# Designing a minibinder against a DUF1353 protein

The target is a DUF1353 domain-containing protein from Planctomycetaceae.

Target sequence: MNESGRTVQLVSGPLQTERLPDGSRRLLRSIKVKVRDKEIMVPAGFSSDFSSLPLLSQILIDSARVDLAGVIHDRLYVTGQFTRCETDTIWRLMAQSGECHANLFQAWLGWLLIRLGARFAWDRARKKSRLL

Starting binder sequence: MDQESLKRFAEYFADLFVAAARDPEIRDLFERFADAIKNGESFEDISEEDQDRLFGAADELLESDPELSAKAEEQLRAFVEYLSQ

Predicted structure:
Amino acid sequence: MNESGRTVQLVSGPLQTERLPDGSRRLLRSIKVKVRDKEIMVPAGFSSDFSSLPLLSQILIDSARVDLAGVIHDRLYVTGQFTRCETDTIWRLMAQSGECHANLFQAWLGWLLIRLGARFAWDRARKKSRLL
Amino acid sequence: MDQESLKRFAEYFADLFVAAARDPEIRDLFERFADAIKNGESFEDISEEDQDRLFGAADELLESDPELSAKAEEQLRAFVEYLSQ
């Protein structure tokens, strides 16, 4: 079975975070995932407030990897290293993988939330990146 | 969370794309997808190629069809309100 397990691979150790006073999560260790032909690294110290993911956790409440997918998505929104379309596709594939185990409608709804609800967050991140 | 309600929202969104699709092959793909949601099928029953075509077409339609985007945003607001209960 060469499916979700080979599509998404957590190459590093597990996600370990600390909750900051503002409610965001700061990575205690770097993580690296491989999604199809793309490698994504999130360094220790990166803080994720999940601002790229409106209400997504309520759709995937049964998934142990919701935090991981969310952290990766926030990171990619910050760096802009892929297109928004590619970034949101990565979220979908991660949601379907391993312990996340999103079914057909959960992945569909989650992806729609991101595509429709995160456009502003993407545009703001791109604008902010340009001003630096 | 009520899984049946989530399925109905998911199906309704897929039907919006059925109505918006102009290419008969894309429309058929969304119709098959809506039926799969209704019948409780899994993503494993849909090839990776067809999944990529479906999500790609949905993305393209949202980018190019303001009427669809407006309808989808309206429905998204209803869905978010449901989640907030």
């Amino acid at each position: 079975m060469n499916e979700s397990g080979r599509t998404v691979q957590l190459v590093s150790g597990p996600l370990q975070t600390e909750r900051l006073p503002d409610g965001s999560r700061r990575l205690l260790r770097s993580i690296k995932v491989k999604v199809r032909d793309k490698e994504i690294m999130v360094p220790a110290g990166f803080s994720s407030d999940f601002s790229s993911l409106p209400l997504l956790s309520q759709i995937l409440i049964d998934s142990a990897r919701v935090d991981l997918a969310g952290v990766i998505h926030d990171r990619l929104y910050v760096t802009g290293q892929f297109t928004r379309c590619e970034t949101d596709t990565i979220w979908r594939l991660m949601a379907q993988s391993g312990e996340c185990h999103a079914n057909l409608f959960q992945a569909w709804l989650g992806w729609l939330l991101i595509r429709l609800g995160a456009r502003f967050a993407w545009d703001r991140a791109r604008k902010k990146s340009r001003l630096l | 969370m009520d899984q049946e309600s989530l399925k109905r929202f998911a199906e309704y969104f897929a039907d919006l794309f059925v109505a918006a699709a102009r290419d008969p092959e894309i429309r058929d793909l969304f119709e098959r997808f809506a039926d799969a949601i209704k019948n409780g099928e899994s993503f494993e029953d849909i090839s990776e190629e067809d999944q990529d075509r479906l999500f790609g077409a949905a993305d393209e339609l949202l980018e190019s069809d303001p009427e669809l985007s407006a309808k989808a945003e309206e429905q998204l607001r209803a869905f978010v309100e449901y989640l907030s209960q």

All structures and binding effects described here are computed predictions, not laboratory measurements.

1. What does F55W do to the starting binder, whose F55 in helix 3 rests against target R92, W108 and W111? The modelled interface deteriorates, and the parent sequence stays. Tryptophan keeps the same partners, but binder A14 loses target W108, and binder F43 loses target Q96 and A107. The larger ring may push neighbouring parts of the interface apart.

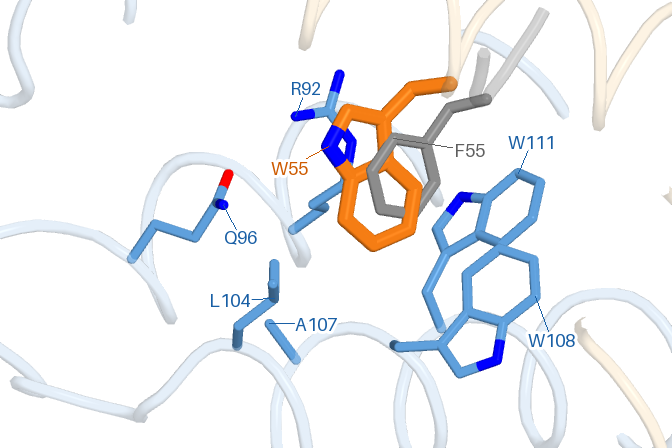
F55W, with the old side chain gray, the new one orange and target residues, including R92, W108 and W111, blue. Each close-up shows one of several predicted models, with close polar atoms joined by dashes; the text goes by what most predictions agree on, which may be fewer bonds.

2. What about M1F+F17Y+F30Y, given that binder M1 grazes target Q58 and I61, F17 in helix 1 lies against target W108 and L112, and F30 in helix 2 brushes that same tryptophan? This mutant is a poorer predicted binder. The pose shifts: F1 meets target F105 and Y30 meets target W108, while Y17 has no stable partner. A hydroxyl may suit the greasy site at 17 poorly, though any of the swaps could be responsible.

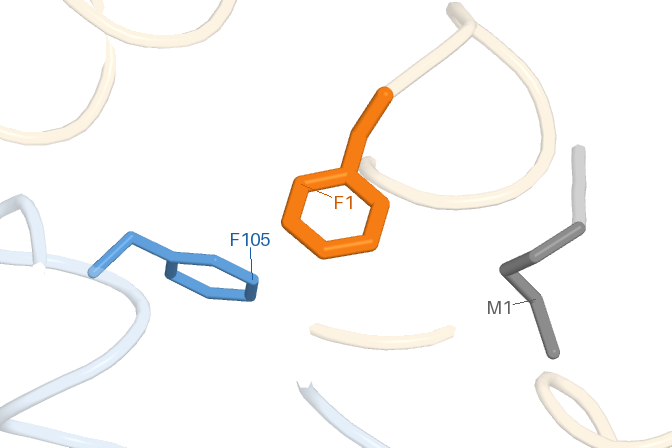
M1F near target F105, with the old binder overlaid on the new pose.

3. How much does E63Q matter, when E63 in helix 3 forms a salt bridge with target R115? Predicted affinity holds about level, so the swap is not kept. The uncharged glutamine only skims the arginine. Binder D59 also pairs with it, which may make this bridge dispensable.

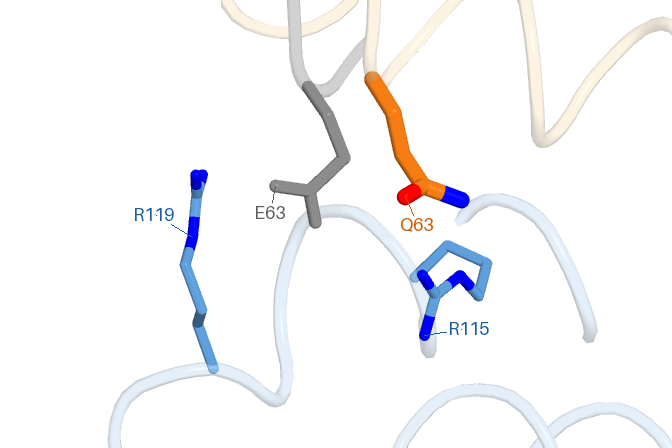
E63Q beside target R115 and R119.

4. What comes of E73I in helix 4, where the glutamate only just reaches target L116? The modelled interface is essentially unchanged. Isoleucine makes the same glancing contact, so it probably buries too little extra surface to matter.

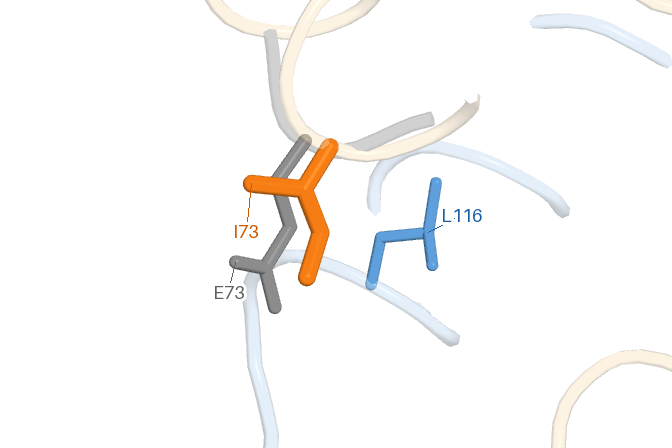
E73I next to target L116.

5. How does L6F fare, replacing a helix 1 leucine that sits against target F105 and L109? It is expected neither to help nor to hurt. The ring keeps both partners and adds target I59, but other contacts disappear, including that of binder I37 with target L104. Gains and losses may cancel.

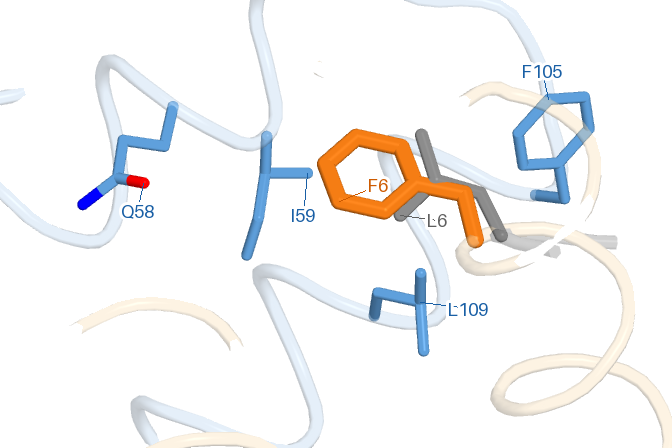
L6F among target Q58, I59, F105 and L109.

6. What follows from Q3V+A58V+A72F, where binder Q3 touches target F105, A58 in helix 3 nestles against target W108 and W111, and A72 grazes target L116? Predicted affinity falls. V3 loses its partner, V58 keeps only target W111, and F72 gains nothing. A branched valine may be too bulky for the alanine's place beside the tryptophans, although that swap is not tested alone.

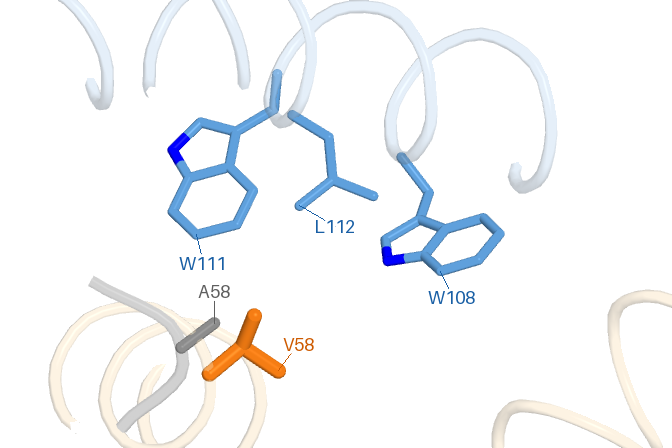
A58V with target W108, W111 and L112.

7. Does F33I change anything, given that this helix 2 ring leans on target L104 and W108? The mutant is about as good a predicted binder as the parent sequence. Isoleucine reaches both residues, and binder F30 now settles against target W108. An aromatic ring seems unnecessary at 33.

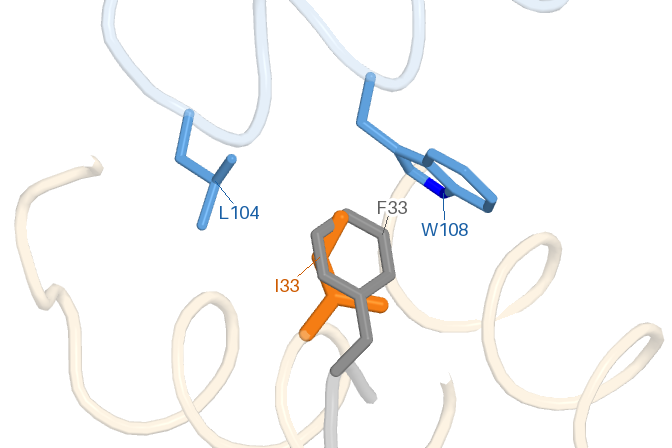
F33I beside target L104 and W108.

8. And F33Q+I37M+E63R, which replaces that same ring, a helix 2 isoleucine touching target L104, and the glutamate paired with target R115? Predicted binding stays much the same. Q33 retains target W108, M37 reaches target F105 and W108, and R63 finds no lasting partner. The flexible methionine may offset the losses, or these positions may simply be tolerant.

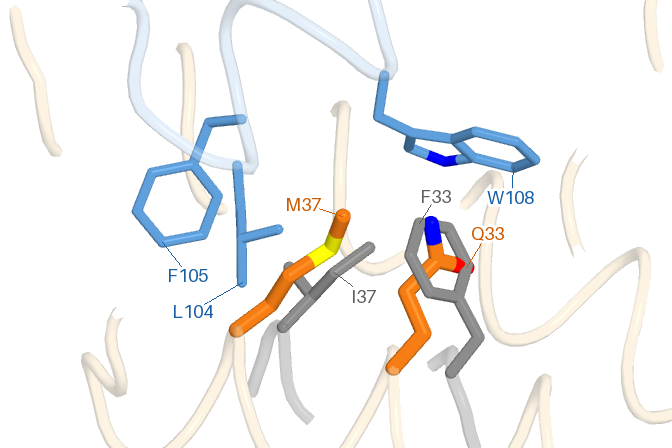
I37M and F33Q with target L104, F105 and W108.

9. What is the effect of S42W+E44M+F79I, when binder loop residues S42 and E44 skim target L104 and M1 respectively, and F79 in helix 4 covers target I59, L109 and L113? The modelled interface neither improves nor deteriorates appreciably. W42 rests on target N103 and F105, and M44 on target L104, while I79 merely brushes target L113. The loop could be compensating, or the lost ring could matter little.

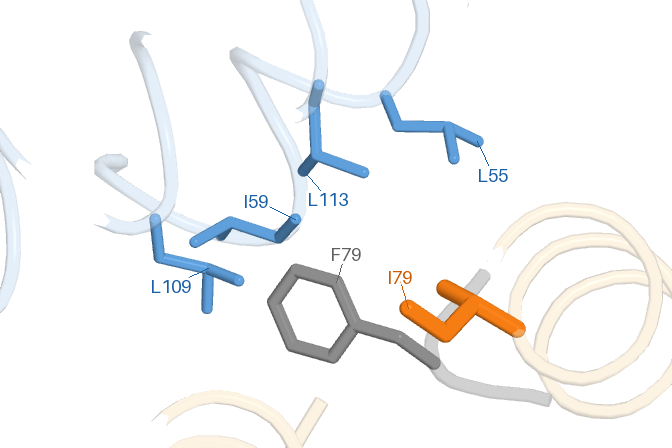
F79I among target L55, I59, L109 and L113.

10. What happens with F79Q alone, which puts a polar side chain where the ring meets target I59, L109 and L113? Predicted affinity hardly moves. Glutamine makes no persistent contact, while binder L76 picks up target L112. With no loop swaps to compensate, this suggests that F79 contributes less than its contacts imply.

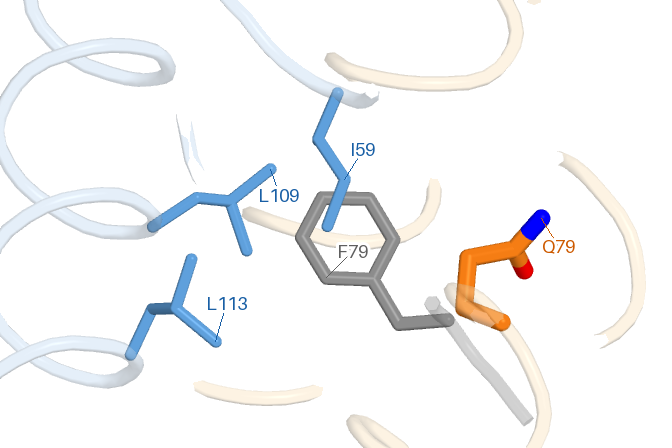
F79Q with target I59, L109 and L113.

11. Where does Q3V+D52Q+D59Y lead, given that binder Q3 touches target F105, D52 forms salt bridges with target R36 and R92, and D59 lies on target W111 while pairing with R115? It is predicted to weaken binding greatly. V3 scarcely reaches its partner, Q52 hydrogen-bonds to target R36, and Y59 rests against target C85, W111 and R115. Losing the salt bridges of both helix 3 aspartates is a likely cause, since neutral side chains cannot balance the arginines' charge. No swap is isolated, however, and Q3V also appears in the poorer mutant 6.

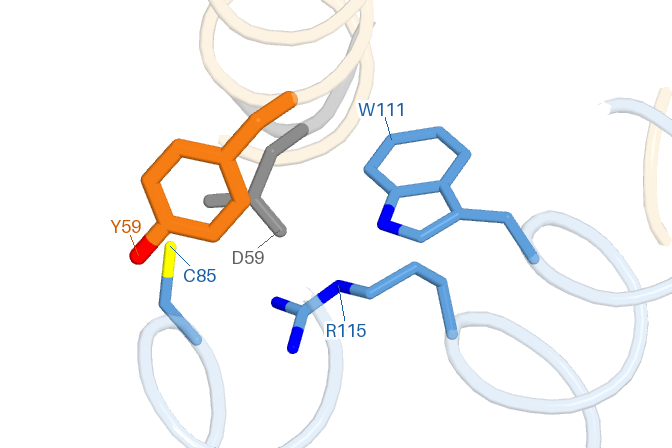
D59Y beside target C85, W111 and R115.

12. What does M1P do at the binder's N-terminus, where methionine lightly touches target Q58 and I61? The modelled interface improves, and this mutant becomes the parent sequence. Proline settles against target Q58. Its compact, rigid ring may be easier to hold in place than a long, mobile methionine.

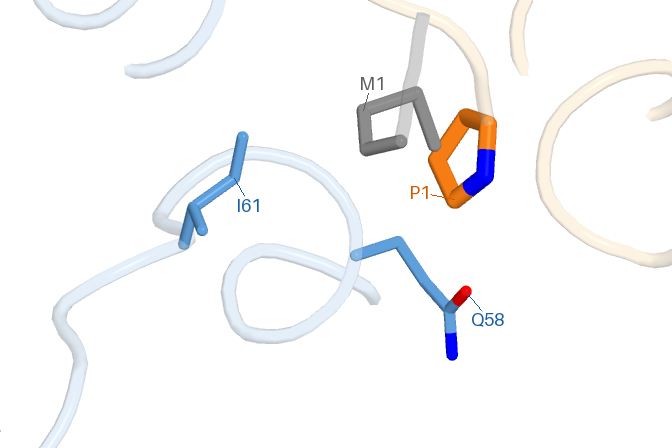
M1P near target Q58 and I61.

13. How does the new parent sequence respond to S42G+E73R+E81R, when its S42 grazes target L104 and its helix 4 glutamates have no consistent partners? Predicted affinity rises, and all three swaps are carried forward. R73 lies along target L116 and hydrogen-bonds to its backbone, while G42 and R81 make no lasting contact. Arginine offers reach and hydrogen-bond donors that isoleucine lacks in mutant 4, which may explain the difference. A more flexible loop or a less negative binder could also contribute.

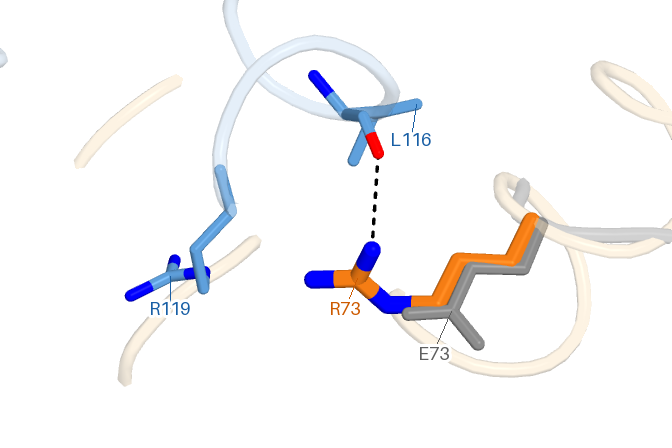
E73R with target L116 and R119.

14. What about F30Q, now that F30 in the parent sequence rests on target W108? The swap is expected to make little difference and is dropped. Glutamine lets go of the tryptophan, and binder A10 loses its backbone hydrogen bond to it. New contacts from binder L6 to target I59, and from binder F9 to target L109 and L113, may compensate.

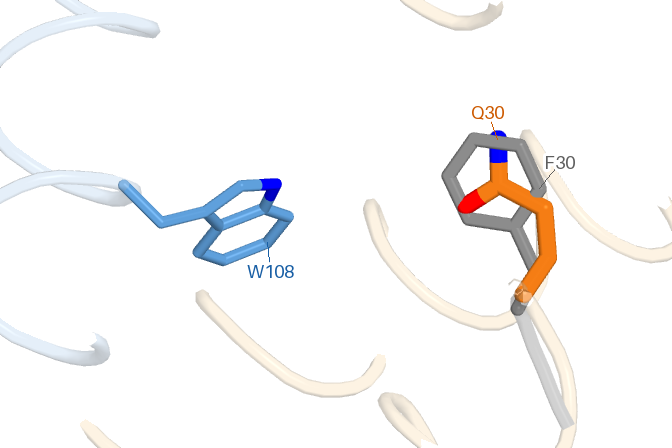
F30Q beside target W108.

15. How does F43W compare, enlarging a binder loop ring that now lies over target L104 and F105? Predicted binding is about equal, so the parent sequence stands. Tryptophan keeps both partners and adds target N103, a polar residue that probably offers little extra hydrophobic burial.

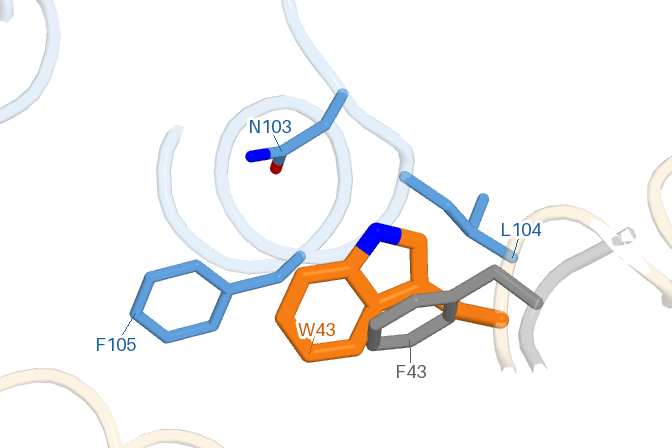
F43W with target N103, L104 and F105.

16. What results from R27K in helix 2, where the arginine has no regular contact with the target? Predicted affinity is essentially unchanged. Lysine likewise finds no partner and preserves the positive charge, so the target presumably meets much the same surface.

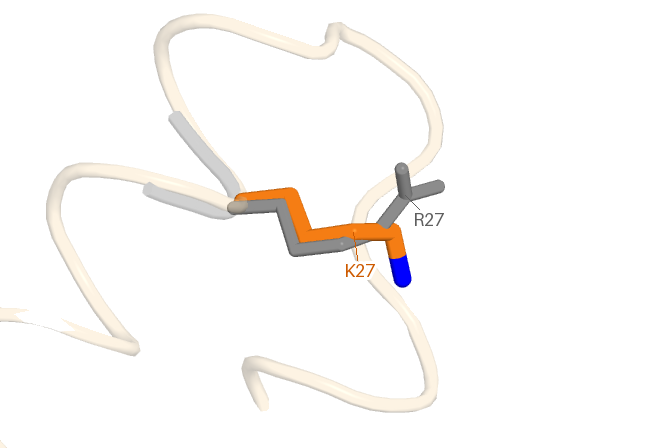
R27K, with no target residue near enough to be drawn.

The best predicted binder overall is mutant 13, which differs from the start by M1P+S42G+E73R+E81R.

Final sequence: PDQESLKRFAEYFADLFVAAARDPEIRDLFERFADAIKNGEGFEDISEEDQDRLFGAADELLESDPELSAKAREQLRAFVRYLSQ

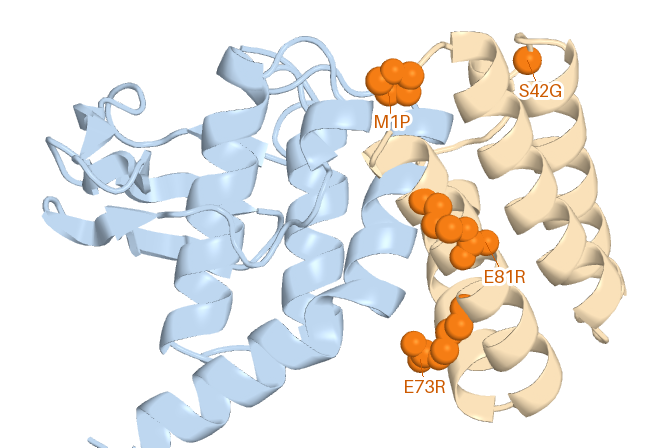
The final complex, with the target pale blue, the binder pale orange and the side chains that differ from the start as orange spheres.

What, then, does this target want from a binder? The predictions favor hydrophobic cover for its helical surface from L104 to L116, centred on W108. Binder A10, F13, F17, L54, F55 and A58 surround that tryptophan, while F43, L62 and L76 extend the cover toward either end. Fit seems to matter more than bulk: phenylalanine is preferred to tryptophan at 55, and less certain evidence from combined swaps supports alanine at 58 and phenylalanine at 17.

Around this patch, the predictions favor keeping binder D52 and D59 opposite target R36, R92 and R115. They also favor proline at binder position 1, and the combination of G42 and R81 with an R73 that reaches the backbone of target L116. Binder positions 30, 33, 63 and 79 accept quite different side chains, and larger rings at 6 and 43 bring no predicted gain. The changes to avoid are those that crowd the target's W108 and W111 and, above all, those that remove both aspartates, as in the mutant with the largest predicted loss.